Recognition of the FeaR helix-turn-helix domain by an antibody Fv

A lone tryptophan, with its broad indole ring, marks a largely helical site on the AraC/XylS-type helix-turn-helix domain of FeaR, a transcriptional activator from Escherichia coli. Two glutamates share its helix, and a short loop leads to a second helix bearing two arginines and a tyrosine. This domain is the target, and the binder is an antibody Fv. All structures and effects described here come from prediction rather than measurement, and real binding may differ.

Target sequence: QKVVTLIDDNIREEILRPEWIAGETGMSVRSLYRMFADKGLVVAQYIRNRRLDFCADAIRHAADDEKLAGIGFHWGFSDQSHFSTVFKQRFGMTPGEYRRK

Starting Fv: VH: QITLKESGPTLVKPTQTLTLTCTFSGFSASTSFFSVSWIRQPPGKALEWLASIEPRDRKYYNPSLKSRLTVTKDTSKNQVVLTMTNMDPVDTATYYCARLHDIYIAYWGQGTLVTVSS VL: DIQMTQSPSSLSTSVGDRVTITCRASQDIVGLLAWYQQKPGKAPKLLIYDATTLHSGVASRFSGSGSGTDFTFTISSLQPEDVATYFCQQAYDDPETFGQGTKLEIK

The two are predicted to dock like this:
């Protein structure tokens, strides 16, 4: 749907937050959250998980000399320690482990 | 580092219009995509949401008070202004401005007590 | 409006005790619930959001659980600095609404 497309098109942008998405799609932030919650989703977690999916794809296609530390920042994470933690939560392994598999 | 501060009168007479100003720092009104809310707390009672201003200058009001409320944003001053008409003694409360993190209220001003009395 | 019913209204207990506060929503709010701490004369402080997630910088003795209509806030081992009023907030529907609070004191 329109919201999901907007998220994917802007997934790298720091301004991609629920408030911005709601403003661009003409709804309140609560209405945006409710729409996702009624489908069993949390908007902020959805965005985070989409970013992690792009990071995983980037790791699979990374050049051997590309530093993993920058991949999280490239895809919208602001804290490398947090990035590694949530990446492991989603994929069962750290970014470095994922790269080696 | 994000701060919000309420300013305005602390004593208002019944029927008068209350104007409160929220001045914030640590984020910019002109380039930021954020939500600011006004919330009040009558002495000894639950908090009550009043109004919010969200990205693209979208404004939302508590339906029970909508006819009395106006919220506006002044991007050049990093301010949000609340106007509430026809004040009554039951409107006596501490008024807070706040910034949301997503849909939850993460950053609160210190609050200003407004007393409505003859 | 969604009513948030909080219990107990007040609680007096000892340092080190486990504290449990409940919040019930008048309709299903899924998990769009937050818990706040408010000390006398101060603005509220966000402790828990999305029913179970600790806000940054919040001590691990605080926790939240529940979904749908029934939610629980727990302090695993009460500390002196936890004397405050605690309240829940639903963020599911307009207007967002708050519980009336639980005043927590130490015996």
């Amino acid at each position: 749907q329109k919201v999901v497309t907007l998220i994917d098109d802007n997934i790298r942008e720091e301004i991609l937050r629920p408030e911005w998405i709601a403003g661009e799609t003409g709804m309140s932030v609560r209405s945006l959250y409710r729409m996702f919650a009624d489908k069993g989703l949390v908007v902020a977690q959805y965005i985070r998980n989409r970013r992690l999916d792009f990071c995983a794809d980037a790791i699979r296609h990374a050049a051997d000399d590309e530093k993993l530390a920058g991949i999280g920042f490239h895809w919208g994470f602001s804290d490398q320690s947090h990035f590694s933690t949530v990446f492991k939560q989603r994929f069962g392994m750290t970014p470095g482990e994922y790269r080696r598999k | 580092q994000i701060t919000l501060k309420e300013s305005g009168p602390t004593l208002v007479k019944p029927t008068q219009t209350l104007t409160l100003t929220c001045t914030f720092s640590g984020f910019s009104a002109s380039t930021s995509f954020f939500s600011v809310s006004w919330i009040r707390q009558p002495p000894g009672k639950a908090l009550e949401w009043l109004a919010s201003i969200e990205p693209r200058d979208r404004k939302y009001y508590n339906p029970s008070l909508k006819s009395r409320l106006t919220v506006t944003k002044d991007t050049s001053k990093n301010q949000v202004v609340l106007t509430m008409t026809n004040m009554d003694p039951v409107d006596t409360a501490t008024y807070y401005c706040a910034r949301l993190h997503d849909i939850y209220i993460a950053y609160w001003g210190q609050g200003t007590l407004v007393t409505v009395s003859s | 409006d969604i009513q948030m019913t909080q219990s107990p209204s007040s609680l007096s207990t000892s340092v080190g005790d486990r504290v449990t506060i409940t919040c019930r929503a008048s309709q299903d709010i899924v998990g769009l619930l937050a818990w706040y701490q408010q000390k006398p004369g101060k603005a509220p402080k966000l402790l828990i959001y999305d029913a179970t997630t600790l806000h940054s910088g919040v001590a691990s003795r605080f926790s939240g659980s529940g979904s749908g209509t029934d939610f629980t806030f727990t302090i695993s081992s009460l500390q002196p600095e936890d004397v405050a009023t605690y309240f829940c907030q639903q963020a599911y529907d307009d207007p967002e609404t708050f519980g009336q609070g639980t005043k927590l004191e130490i015996k």

Binder residues carry the prefix H: or L: for the heavy or light chain, and target residues carry none. Numbering is sequential along each chain and follows no antibody scheme. Each mutant is compared with the parent sequence, the best design up to that point.

In the starting model, CDR-H1 touches Trp20, CDR-H2 lies along the stretch from Glu19 to Val29, and CDR-H3 reaches Val29 and Tyr33. CDR-L3 presents three carboxylates to Arg30 and Arg34.

With H:Tyr60His, predicted binding is essentially unchanged relative to the parent sequence. The CDR-H2 tyrosine rests against Ser28 and hydrogen bonds to its backbone, whereas the smaller histidine finds no lasting partner. The Fv shifts: H:Glu54 loses Val29, while H:Arg56 and H:Arg58 gain hydrogen bonds to the backbone of Gly23 and Gly26. These exchanges may offset one another, and the tyrosine stays.

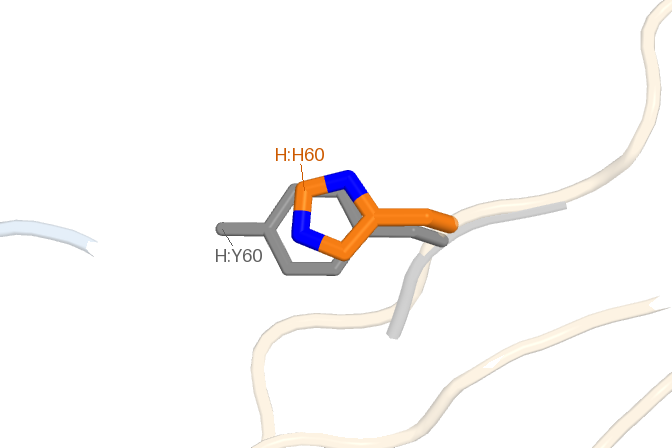
H:Tyr60His, with the old binder laid onto the new pose, the old side chain gray and the new one orange; target residues, blue in close-ups, are too distant to be drawn here. The close-ups each come from a single predicted structure, whose polar contacts are dashed; some don't hold up in repeat predictions, and the text doesn't count them.

For the mutant combining H:Tyr60Phe and H:Leu100Asp, the predicted strength of binding shrinks sharply. The Fv can no longer be placed reliably, so its contacts cannot be read. One edit removes the hydroxyl near Ser28, and the other puts a charge in place of a CDR-H3 leucine with no consistent target contact. That leucine may support the loop from within, but this pair alone cannot assign the blame. Neither edit is kept.

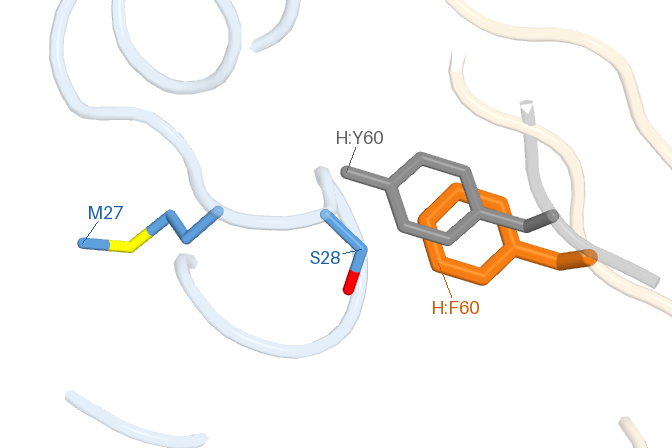
The H:Tyr60Phe edit of the double mutant, with target Met27 and Ser28.

For L:Glu96Gln, the predicted call is slightly better. The CDR-L3 glutamate forms a salt bridge with Arg30, and glutamine gives up the charge while still lying against the arginine. Arg30 now hydrogen bonds to the backbones of H:Ile103 and L:Ala91 and also packs with the isoleucine. With L:Asp94 already supplying a counter-charge, a neutral neighbour may free the arginine to settle among these partners. The edit is carried forward.

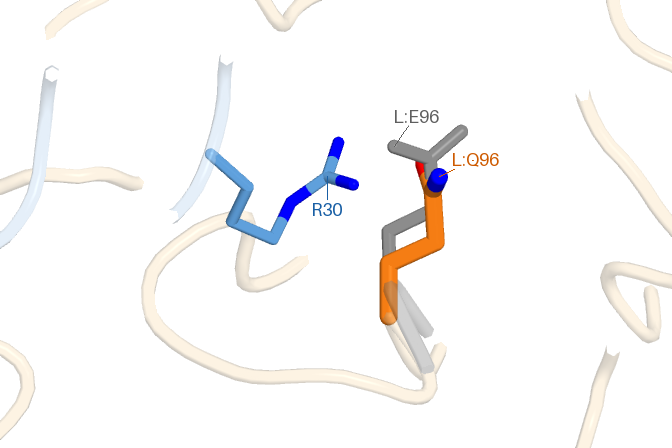
L:Glu96Gln beside target Arg30.

Computed for H:Phe33Tyr is slightly tighter binding to the target. In the current parent sequence this CDR-H1 phenylalanine touches Ile15, Arg17 and Trp20, and tyrosine retains Ile15 and Trp20. Elsewhere Arg30 trades its new backbone hydrogen bonds for a salt bridge with H:Glu54. The added hydroxyl has no evident target partner in this model, so the local contacts do not explain the gain. The tyrosine joins the parent sequence.

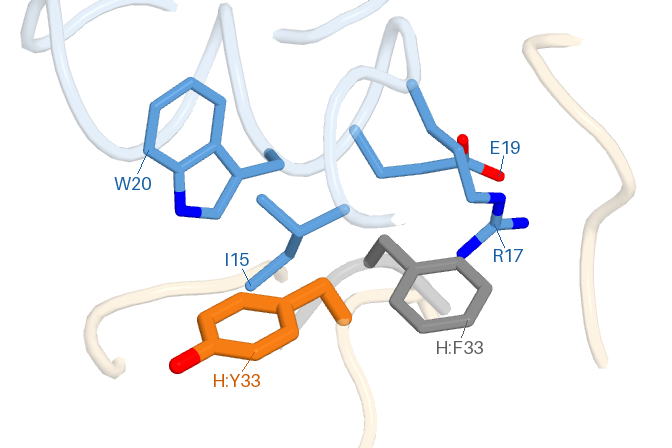
H:Phe33Tyr with target Ile15, Arg17, Glu19 and Trp20.

With H:Glu54Gln, modelled binding is weakened relative to the parent sequence. The CDR-H2 glutamate fits against Ser28 and Val29, accepts a hydrogen bond from the Val29 backbone and pairs with Arg30. Glutamine only grazes Ser28 and Val29, and the hydrogen bond from H:Tyr60 to Ser28 also goes. Since the two side chains are nearly the same size, the loss probably reflects the carboxylate's ability to serve both a backbone NH and a cation. Glutamate is retained.

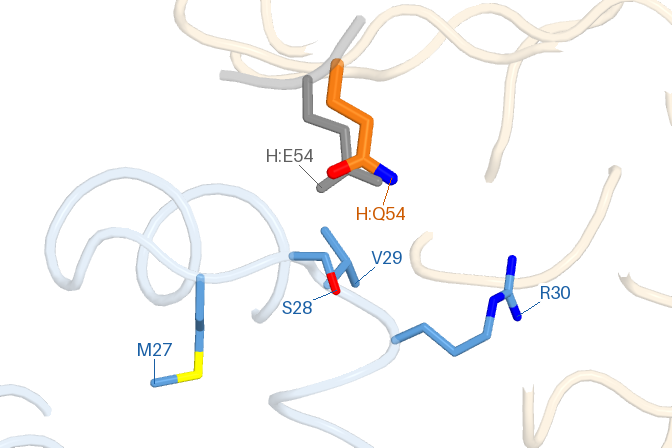
H:Glu54Gln with target Met27, Ser28, Val29 and Arg30.

For H:Tyr60Phe alone, the expected strength of binding persists. The ring still lies on Ser28 without the hydrogen bond, suggesting that the hydroxyl contributes little. This also points to H:Leu100Asp as the likely cause of the double mutant's decline, although the parent sequence has since changed. The phenylalanine is not adopted.

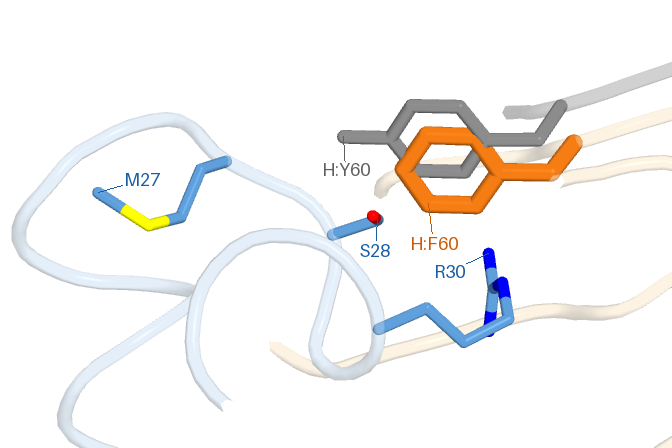
H:Tyr60Phe as a single edit, with target Met27, Ser28 and Arg30.

For L:Val30Phe, the computed call is no real difference. Both side chains meet Ala37 from CDR-L1, and the larger ring picks up no further partner, while L:Tyr92 loses its hydrogen bond to Asp38. An alanine offers little surface to cover, and valine, which stays, appears sufficient.

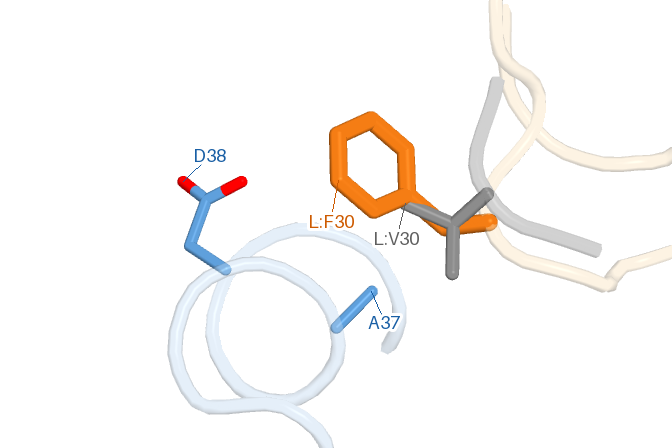
L:Val30Phe with target Ala37 and Asp38.

Computed for H:Tyr60Thr is slightly weaker binding to the target. The short, branched threonine loses contact with Ser28, and H:Glu54 loses both its packing against Val29 and its salt bridge with Arg30. Histidine also gives up Ser28 with no apparent penalty, so that contact alone cannot account for the result. A flat ring may help organize this part of CDR-H2 in a way that threonine cannot. The edit is dropped.

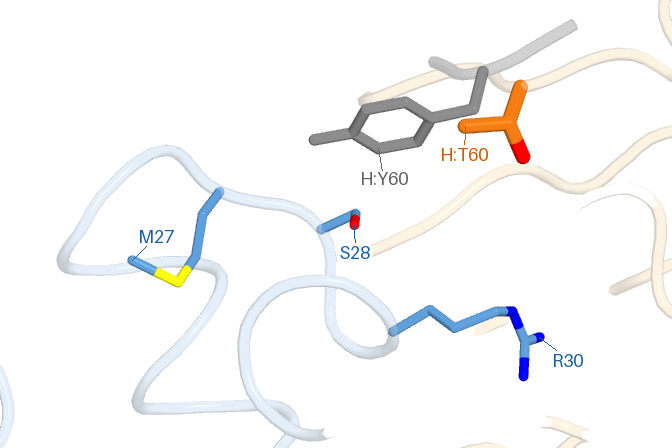
H:Tyr60Thr with target Met27, Ser28 and Arg30.

With H:Arg58Gln, predicted binding is about level with that of the parent sequence. Glutamine keeps the arginine's contact with Gly26 in the target loop and adds a hydrogen bond to the Met27 backbone, while H:Glu54 ceases to pack against Val29. The positive charge seems dispensable, and the new bond may do little more than replace one with water. The parent sequence stands.

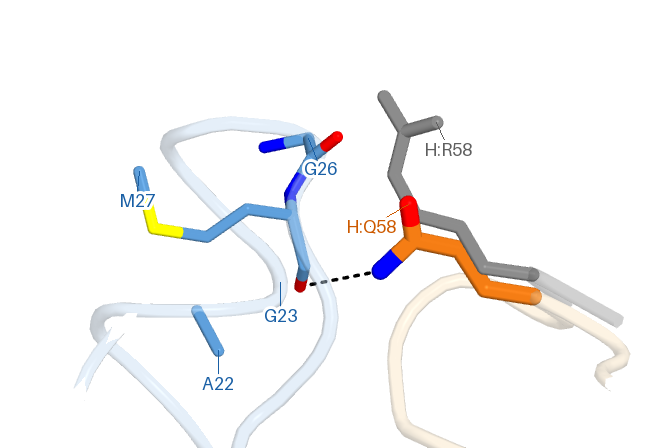
H:Arg58Gln with target Ala22, Gly23, Gly26 and Met27.

For the L:Asp93Glu mutant, the modelled strength of binding holds. Aspartate makes a salt bridge with Arg34, whereas glutamate, one methylene longer, merely brushes Arg30 and Arg34. The bridge between H:Glu54 and Arg30 is also lost, but the H:Ile103 backbone regains Arg30 and L:Asp50 meets Val42, perhaps in compensation. Conserving a charge evidently need not conserve its pairing. Aspartate remains.

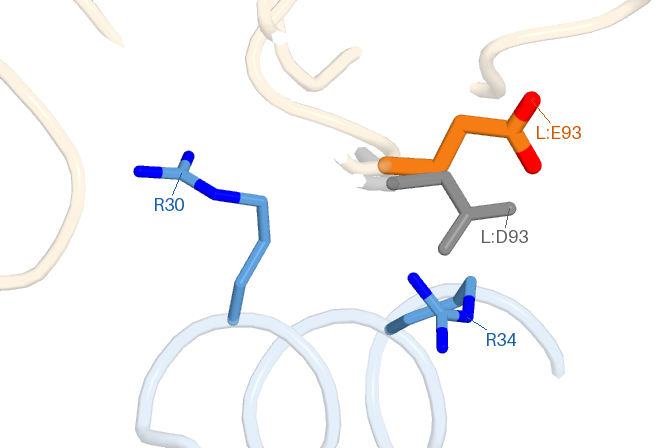
L:Asp93Glu with target Arg30 and Arg34.

For H:Tyr33Val, the predicted call is no appreciable difference. Tyrosine lies against Ile15 and Trp20, and valine keeps both while also touching Arg17 and Glu19. The patch around the tryptophan thus seems to accept a compact aliphatic group as well as a ring. The edit is not taken up.

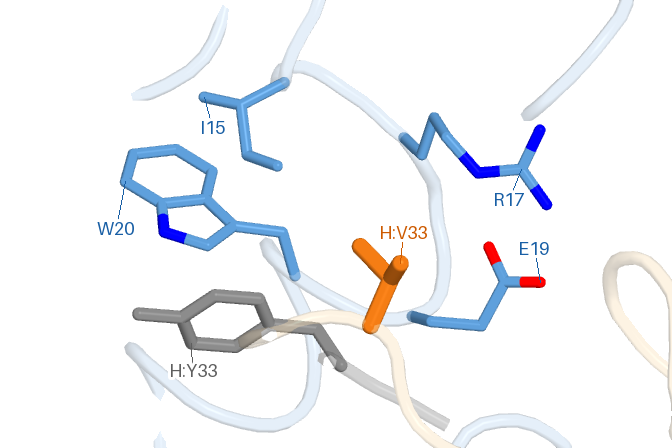
H:Tyr33Val with target Ile15, Arg17, Glu19 and Trp20.

Computed for L:Asp94Lys is far weaker binding to the target. The CDR-L3 aspartate sits against Arg30 in a salt bridge, and with lysine no dependable arrangement of the complex emerges. The likely reason is electrostatic: the reversal removes an attraction and brings a cation toward a helix that already displays Arg30 and Arg34. The edit is discarded.

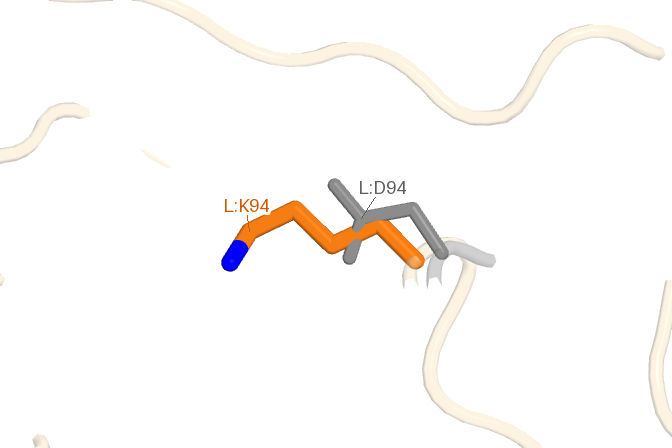
L:Asp94Lys, with the old binder laid onto the new pose and no target residue near enough to draw.

With H:Glu54Gly, predicted binding is probably weakened relative to the parent sequence. Glycine preserves none of the glutamate's contacts with Ser28, Val29 and Arg30. The Fv moves, bringing H:Arg56 and H:Arg58 to Met27 while H:Tyr33 leaves Ile15 and Trp20. Though less certain, the result agrees with the glutamine mutant in suggesting that the carboxylate anchors CDR-H2. Glutamate again stays.

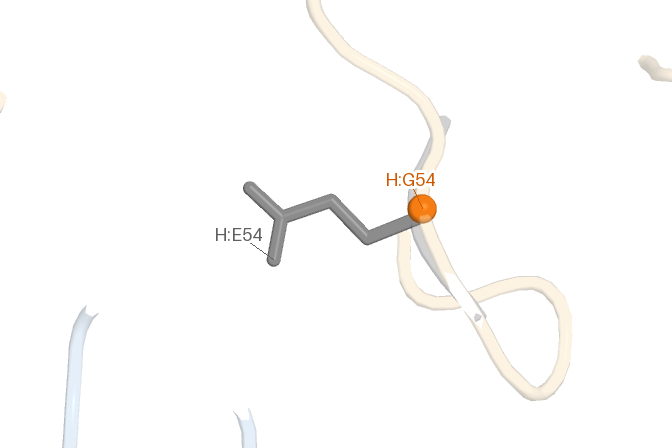
H:Glu54Gly, with the old binder superposed on the new pose and no target residue within drawing range.

For the mutant combining H:Arg58Met and H:Asp102Gly, the predicted strength of binding grows. In CDR-H3, the aspartate touches Pro18 and hydrogen bonds to target Tyr33, but it also holds its negative charge close to Glu19. Glycine sheds those contacts and the charge while keeping a backbone hydrogen bond to Glu19. In CDR-H2, methionine lies along Met27 and Ser28, whereas arginine meets Gly26. The Fv shifts, and H:Arg56 moves from Gly23 to Gly26 and the Met27 backbone. Relief of repulsion and a better fit against the loop are both plausible causes, but neither edit is tested alone. Both are carried forward.

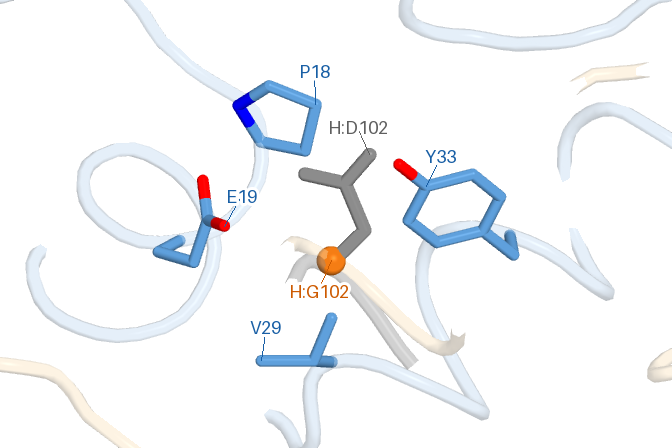
The H:Asp102Gly edit of the double mutant, with target Pro18, Glu19, Val29 and Tyr33.

For H:Tyr60Trp, the computed call is little or no difference. Tyrosine now hydrogen bonds to Ser28 and leans on Arg30, and tryptophan keeps only the latter contact. H:Glu54 exchanges its salt bridge with Arg30 for a hydrogen bond to that residue's backbone. Once more one aromatic ring appears to substitute for another, and the tyrosine is kept.

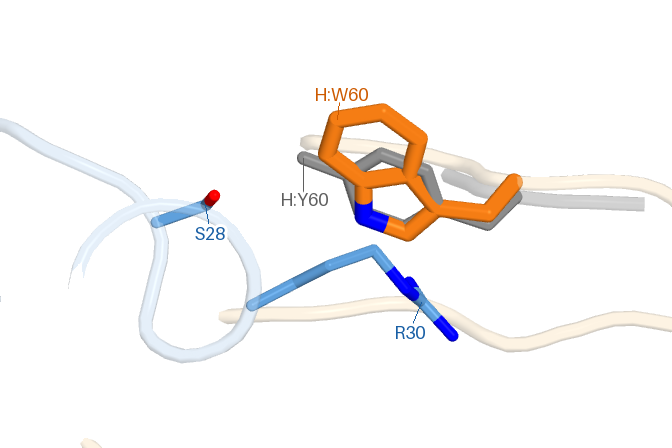
H:Tyr60Trp with target Ser28 and Arg30.

The best design overall carries L:Glu96Gln, H:Phe33Tyr, H:Arg58Met and H:Asp102Gly. It is predicted to bind far better than the starting Fv, with moderate confidence in the modelled interface.

Final Fv: VH: QITLKESGPTLVKPTQTLTLTCTFSGFSASTSYFSVSWIRQPPGKALEWLASIEPRDMKYYNPSLKSRLTVTKDTSKNQVVLTMTNMDPVDTATYYCARLHGIYIAYWGQGTLVTVSS VL: DIQMTQSPSSLSTSVGDRVTITCRASQDIVGLLAWYQQKPGKAPKLLIYDATTLHSGVASRFSGSGSGTDFTFTISSLQPEDVATYFCQQAYDDPQTFGQGTKLEIK

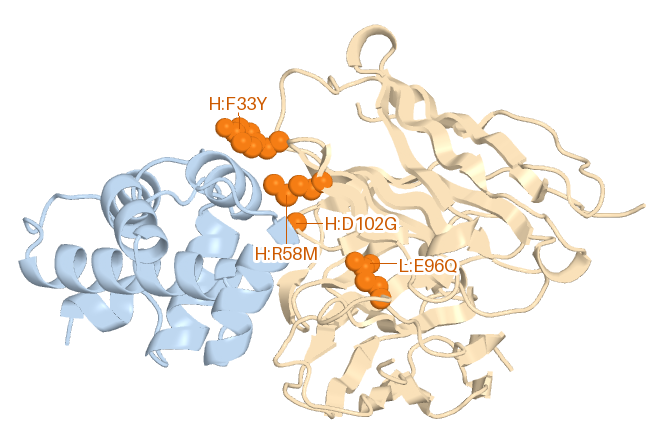
The whole final complex, with the target pale blue, the binder pale orange and the side chains that differ from the start as orange spheres.

The predictions favor a binder that meets the target's arginines with well-placed carboxylates. H:Glu54 and L:Asp94 pair with Arg30, and the glutamate also holds the Val29 backbone. L:Asp93 pairs with Arg34, though it tolerates lengthening. More acid is not always preferred: neutral glutamine is slightly favored at L:96, and glycine at H:102, beside Glu19, is favored in combination with methionine at H:58, against the target loop.

Around these charges, the final model draws nonpolar contact from H:Ile103, L:Leu32 and L:Tyr92, none of which is varied. Any of the aromatic rings serves at H:60, and valine suffices at L:30. Tyrosine, which finally hydrogen bonds to Glu24, has a slight edge over phenylalanine at H:33, where valine fares about as well. The predictions argue against a positive charge at L:94, loss of the carboxylate at H:54, more mildly threonine at H:60, and, by inference, aspartate in place of H:Leu100.